# Substitutions in a minibinder against ubiquitin-related modifier 1 homolog

The target is a eukaryotic ubiquitin-related modifier 1 homolog.

Target sequence: MVRVVLEFSGGVELLFGNQKTVEADIPQNGGQLTVAEAMAWARDNLLTERPELFMKGSSVRPGVLVLVNDTDWELCGELEAAVTDGDRLTFISTLHGG

Starting binder: SESEIEEIEEKLLEKVFEKFIEELSKDPEFREIAKILEKRKDDIVLIFRREKKKNKNYGKEDIIEFVANYLIKRIAGSDDVLEKIYEKIKKEE

Predicted structure:
Amino acid sequence: MVRVVLEFSGGVELLFGNQKTVEADIPQNGGQLTVAEAMAWARDNLLTERPELFMKGSSVRPGVLVLVNDTDWELCGELEAAVTDGDRLTFISTLHGG
Amino acid sequence: SESEIEEIEEKLLEKVFEKFIEELSKDPEFREIAKILEKRKDDIVLIFRREKKKNKNYGKEDIIEFVANYLIKRIAGSDDVLEKIYEKIKKEE
């Protein structure tokens, strides 16, 4: 189990029952947990809307900003980025822009 | 030298990024995401360092295009507004 803090904002939280922060214990598959696996877990366990509103294929839908510990996930390996105990994954969109 | 050119390119990148954020902030639909992205200027600089092609000097239009492509991937529904900002910044100076 890897303890992960999942954050949802900018309207993404509406897809997850208006939960802005979820502390999750995510099972490993026998190796290093990845962002892709954490997202699949969130889809399967927290999502309250149809999956295509959050994901496209195995990734986020276009126009979602993804951070790993306050760093843009592109710098961390995107879907293949490592997720370790205590990591924070943040998903931000403009669904509720001002 | 190459390190001086790279410093100039990164300073221009920061200026262009700030201008995109400023223009996005004028639109109520994009104001909140612009505030979030404003605080993340270092990310686009680091991504630029990694992605830029060796032995190519990046001019103003190259930098504007880089910033626009960065933003369109991260801001839902931004195609039209970013194209307008792109054209505006390209005409300035």

All structures and binding outcomes described here are computational predictions, and none has been measured.

## Trial 1: I36->Y, I75->D

Predicted binding is greatly reduced relative to the starting design. Binder I36, in helix 2, rests against target I92, while I75, in helix 3, grazes target G63 and T94. The variant cannot be placed reliably, so crowding by tyrosine and a poorly accommodated aspartate are only possibilities.

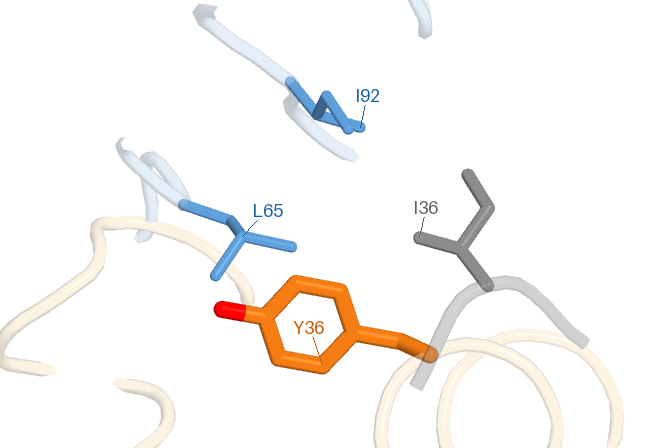
I36->Y overlaid on the earlier pose near target L65 and I92, with the old side chain gray, the new orange and target residues blue. Throughout, dashed lines are the polar contacts of just the one model drawn; the discussion ignores those that don't recur across predictions.

## Trial 2: L37->M, Y70->N, K73->F

These substitutions sharply reduce predicted binding. Originally, L37 in helix 2 meets target L65, while in helix 3, Y70 hydrogen-bonds to target D72 and K73 forms a salt bridge with target E74. Losing partners for these acids may matter, but no dependable pose confirms this.

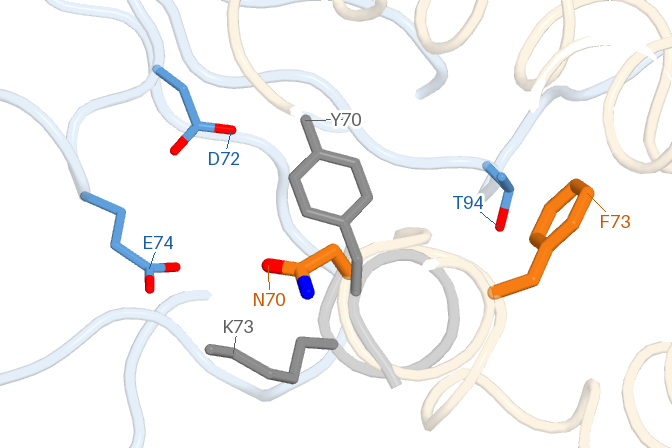
K73->F and Y70->N overlaid on the earlier pose, with target D72, E74 and T94.

## Trial 3: R40->D, I47->V

Predicted binding is much reduced by this helix 2 pair. Binder R40 lies against target L67 and hydrogen-bonds to the D70 backbone, while I47 contacts target D72, E74 and L75. The variant's placement is uncertain, but a short, negative aspartate plausibly suits these acidic surroundings poorly.

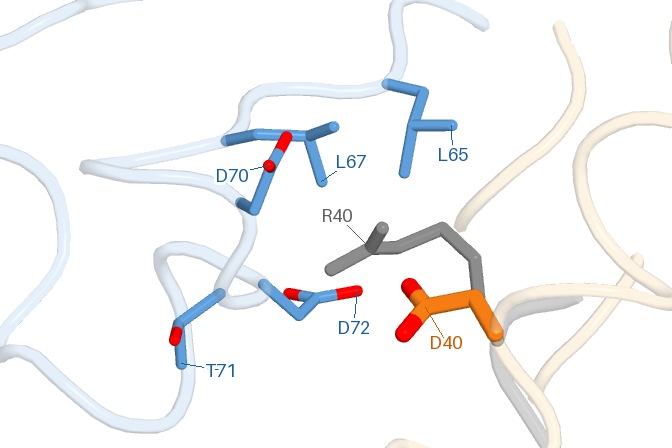
R40->D overlaid on the earlier pose, with target L67, D70 and D72.

## Trial 4: E29->M, D43->N, L46->F

Predicted binding is essentially unchanged, and the substitutions are not kept. In helix 2, N43 removes a negative charge beside target D72 and adds a hydrogen bond to the D70 backbone, while F46 preserves contact with target L75. Loop residue M29 only brushes target T94. Binder R40 loses its own bond to D70, perhaps offsetting any gain.

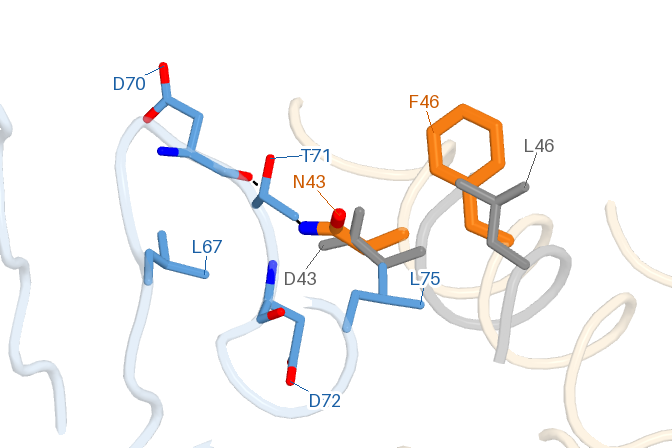
D43->N and L46->F, with target D70, D72 and L75.

## Trial 5: E32->F, I33->V, Y70->L

This combination reduces predicted binding. In helix 2, position 32 stays disengaged and V33 retains contact with target T94. Leucine cannot reproduce the hydrogen bond from binder Y70 to target D72, a plausible cost, although binder K73 also loses its backbone bond to target G63.

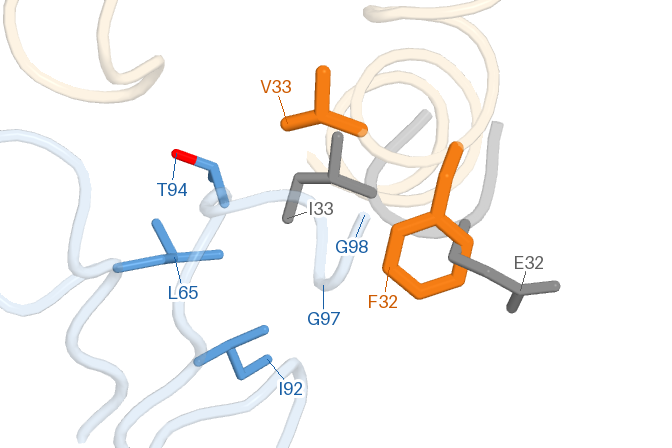
I33->V and E32->F, with target I92, T94 and G98.

## Trial 6: K73->L, R74->S

Predicted binding is greatly reduced. Both original helix 3 residues form salt bridges with target E74, and R74 also pairs with target D72 and contacts L65. No reliable complex emerges, but removing both positive charges probably leaves the acidic patch poorly complemented.

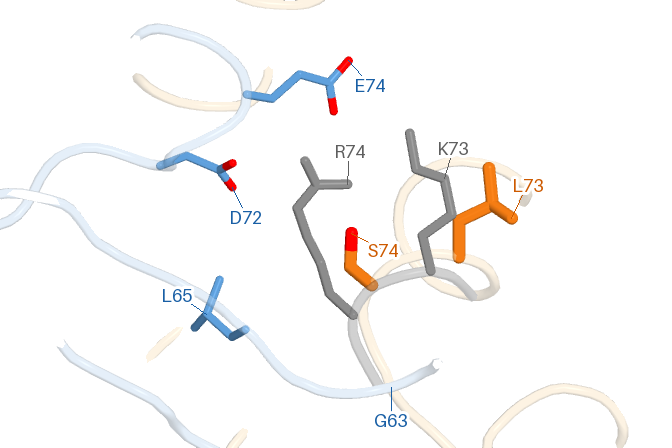
K73->L and R74->S overlaid on the earlier pose, with target L65, D72 and E74.

## Trial 7: I47->R, I75->T

A large reduction in predicted binding follows. Arginine might seem suited to target D72 and E74, but binder I47 also offers a nonpolar surface to target L75. Threonine meanwhile makes binder position 75 more polar. Without a trustworthy pose, the cause remains unresolved.

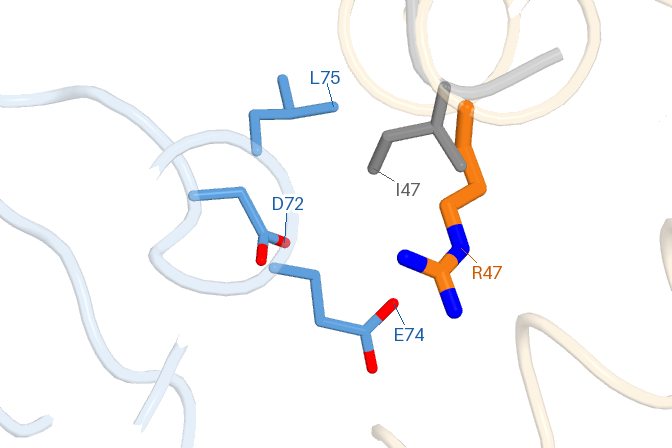
I47->R, with target D72, E74 and L75.

## Trial 8: E32->N, R40->F

The pair strongly reduces predicted binding. Binder position 32 still has no stable contact, and F40 keeps the contact with target L67 but loses the hydrogen bond to D70. A rigid ring may fit here less well than a flexible chain.

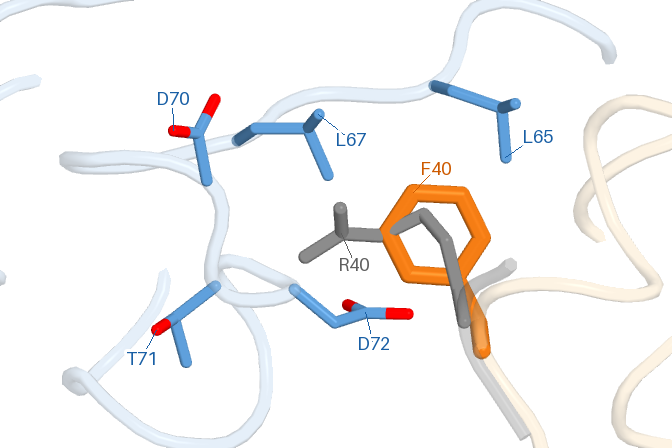
R40->F, with target L65, L67 and D70.

## Trial 9: D43->V, I75->A

Predicted binding is severely reduced. Despite its charge, binder D43 hydrogen-bonds to the target D72 backbone and touches L75. Valine lacks a polar group, and alanine removes nonpolar bulk from helix 3. Either could matter, as the variant has no dependable placement.

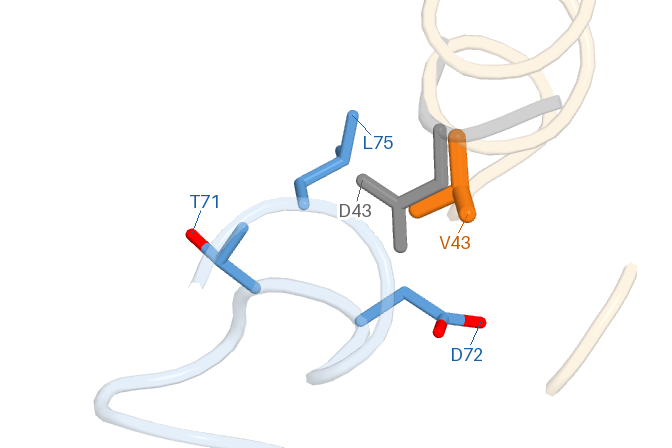
D43->V overlaid on the earlier pose, with target T71, D72 and L75.

## Trial 10: P28->L, R40->H, D43->P

Together these greatly reduce predicted binding. Binder loop residue P28 has no lasting contact, whereas R40 and D43 bond to the target backbone at D70 and D72. The new pose is uncertain, but histidine has less reach and proline may distort helix 2.

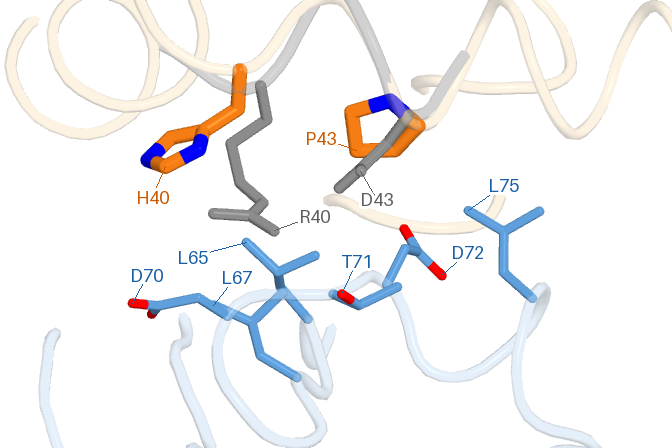
R40->H and D43->P overlaid on the earlier pose, with target L67, D70 and D72.

## Trial 11: I33->M, R40->E, D43->S

Predicted binding is again much reduced. The replaced residues contact target T94, L67 and D72, respectively, and their successors cannot be positioned with confidence. Repulsion between binder E40 and target D70 or D72 is one reasonable inference.

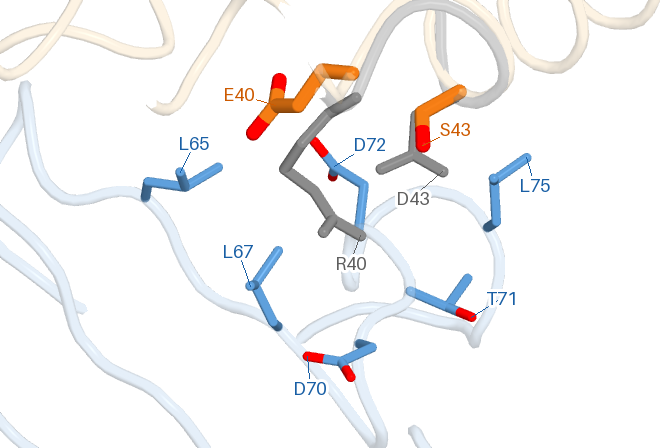
R40->E and D43->S overlaid on the earlier pose, with target L67, D70 and D72.

## Trial 12: I33->S, E87->K

Predicted binding is improved, and this variant replaces the starting design as the running best. Where I33 simply rests against target T94, S33 hydrogen-bonds to its backbone. Binder R74 also gains a backbone hydrogen bond with T94, although K73 loses its bond to target G63. Serine appears to suit this loop, but K87 in helix 4, despite lacking stable contacts, may contribute through charge.

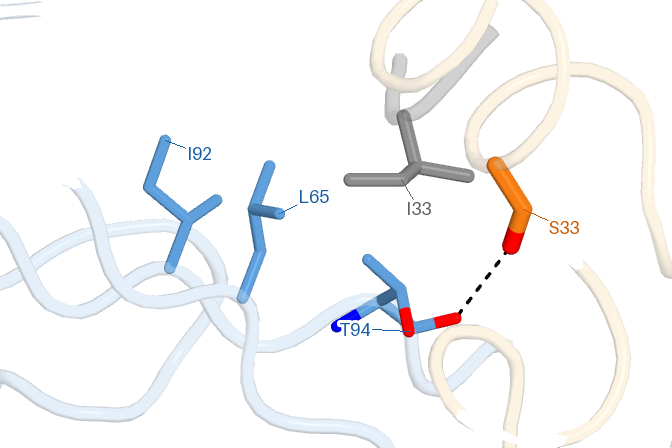
I33->S, with target L65, I92 and T94.

## Trial 13: R40->D, I47->A

Against the new running best, predicted binding is greatly reduced. Binder R40 now spans target L65 and L67, and I47 meets target E74 and L75. No credible pose results, but shortening both probably sacrifices nonpolar contact while bringing an acid near target D70.

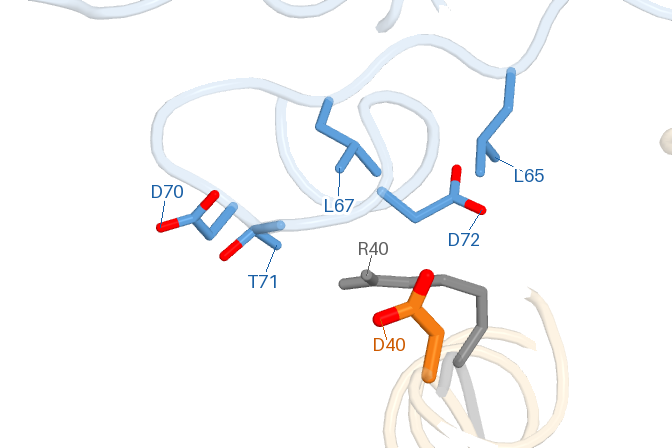
R40->D overlaid on the earlier pose, with target L65, L67 and D70.

## Trial 14: D43->S, R50->V

These helix 2 substitutions reduce predicted binding. Binder S43 only skims target D72, without aspartate's hydrogen bond. V50 gives up arginine's salt bridge and hydrogen bond to target E74 and scarcely reaches L75. Either loss could loosen the hold on this acidic stretch.

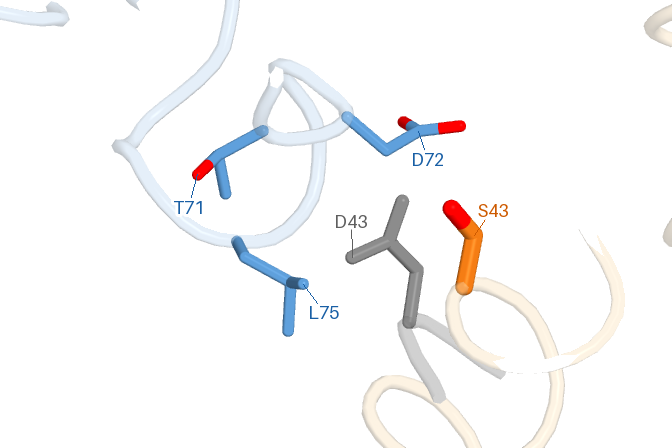
D43->S, with target T71, D72 and L75.

## Trial 15: L12->F, L13->V, L46->A

Predicted binding is improved, and all three substitutions join the running best. Binder positions 12 and 13, in helix 1, have no persistent target contact before or after. A46 still meets target L75, and binder D43 gains contact with target T71. Helix 2 may settle differently, but the contacts do not clearly explain the gain.

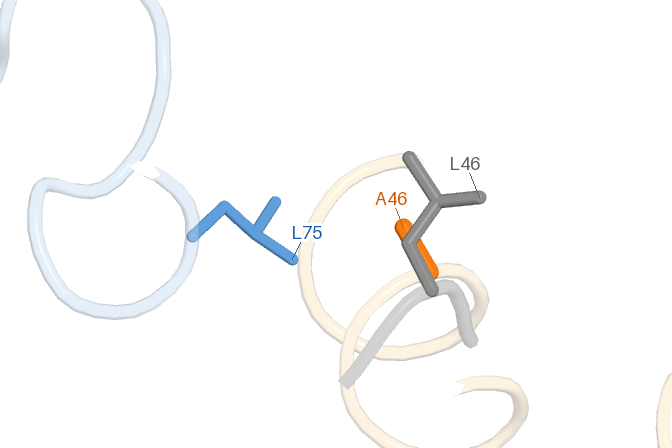
L46->A, with target L75.

## Trial 16: E32->Q, R40->M

The pair leaves predicted binding about unchanged and is not carried forward. Binder Q32 loses a contact with target G98. M40 lies against target L67 and D72, without arginine's hydrogen bond and salt bridge to D70. This tolerance suggests that a long, flexible, nonacidic chain matters more at position 40 than positive charge.

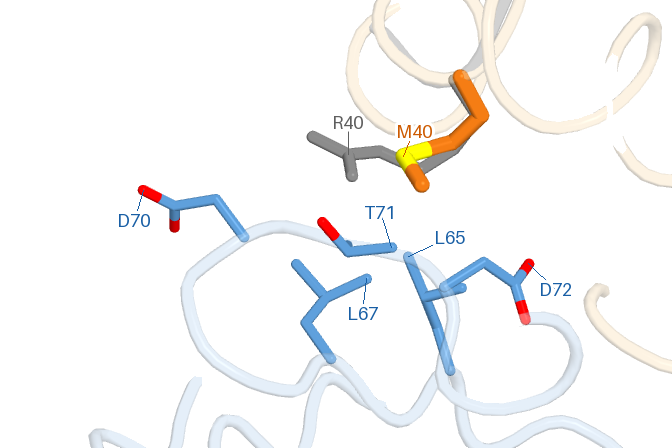
R40->M, with target L67, D70 and D72.

## Trial 17: E23->K, E51->K

These charge reversals improve predicted binding, and both enter the running best. In helix 2, E51 sits close to the similarly charged target E74, which K51 touches only lightly. Relief of repulsion is thus a likely explanation, even though binder R50 loses its salt bridge to E74. K23, in helix 1, makes no stable contact but may help electrostatically.

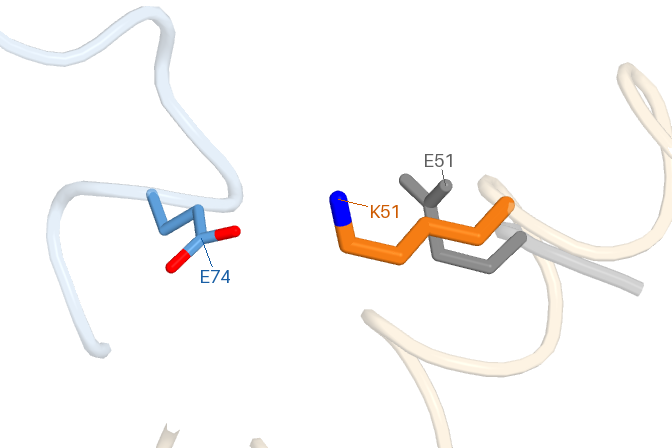
E51->K, with target E74.

## Trial 18: L37->F, A76->G, K87->E

Predicted binding is greatly reduced, so the running best stands. Binder F37 keeps leucine's contact with target L65 but not T94, and binder F30, S33 and I36 lose packing against target L95, T94 and I92, respectively. The ring may displace this region, although a more flexible loop at G76 or the restored acid at position 87 could contribute.

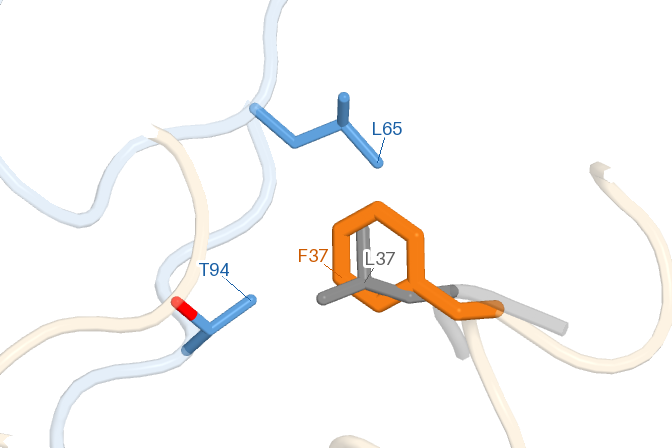
L37->F, with target L65 and T94.

## The resulting design and the target's preferences

The best design comes from trial 17 and carries L12->F, L13->V, E23->K, I33->S, L46->A, E51->K and E87->K. Its interface is modelled with confidence, and predicted binding is greatly improved over the start.

Final binder: SESEIEEIEEKFVEKVFEKFIEKLSKDPEFRESAKILEKRKDDIVAIFRRKKKKNKNYGKEDIIEFVANYLIKRIAGSDDVLEKIYKKIKKEE

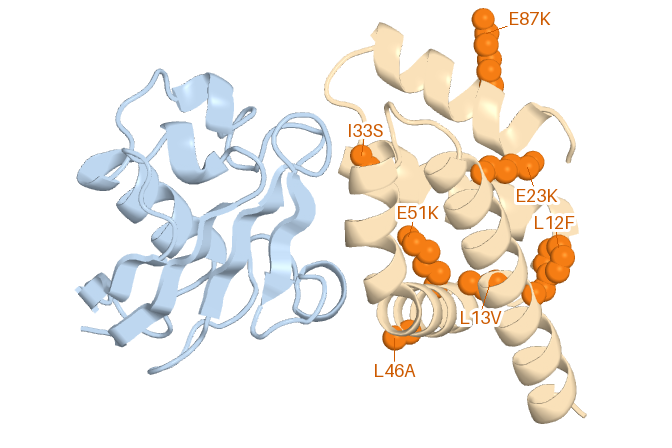
The final complex, with the target pale blue, the binder pale orange and side chains differing from the start as orange spheres.

The predictions favor nonpolar cover for the target's strands, with binder I36 on target I92, L37 on target L65, and a long, flexible arginine or methionine at position 40 on target L67. Binder I47 and a residue as small as alanine at 46 serve target L75. Binder F30, I75 and V81 gather around target L95, while a small hydrogen-bonding serine at 33 suits target T94.

Around target D72, E74 and E78, the predictions favor polar or basic partners: aspartate or asparagine at binder position 43, together with R50, Y70, K73 and R74, and lysine rather than glutamate at 51. They disfavor acids or rings at 40, phenylalanine at 37, valine or proline at 43, small or polar residues at 75, and loss of the positive pair in helix 3. Because every substitution is tested alongside others, each of these preferences remains an inference.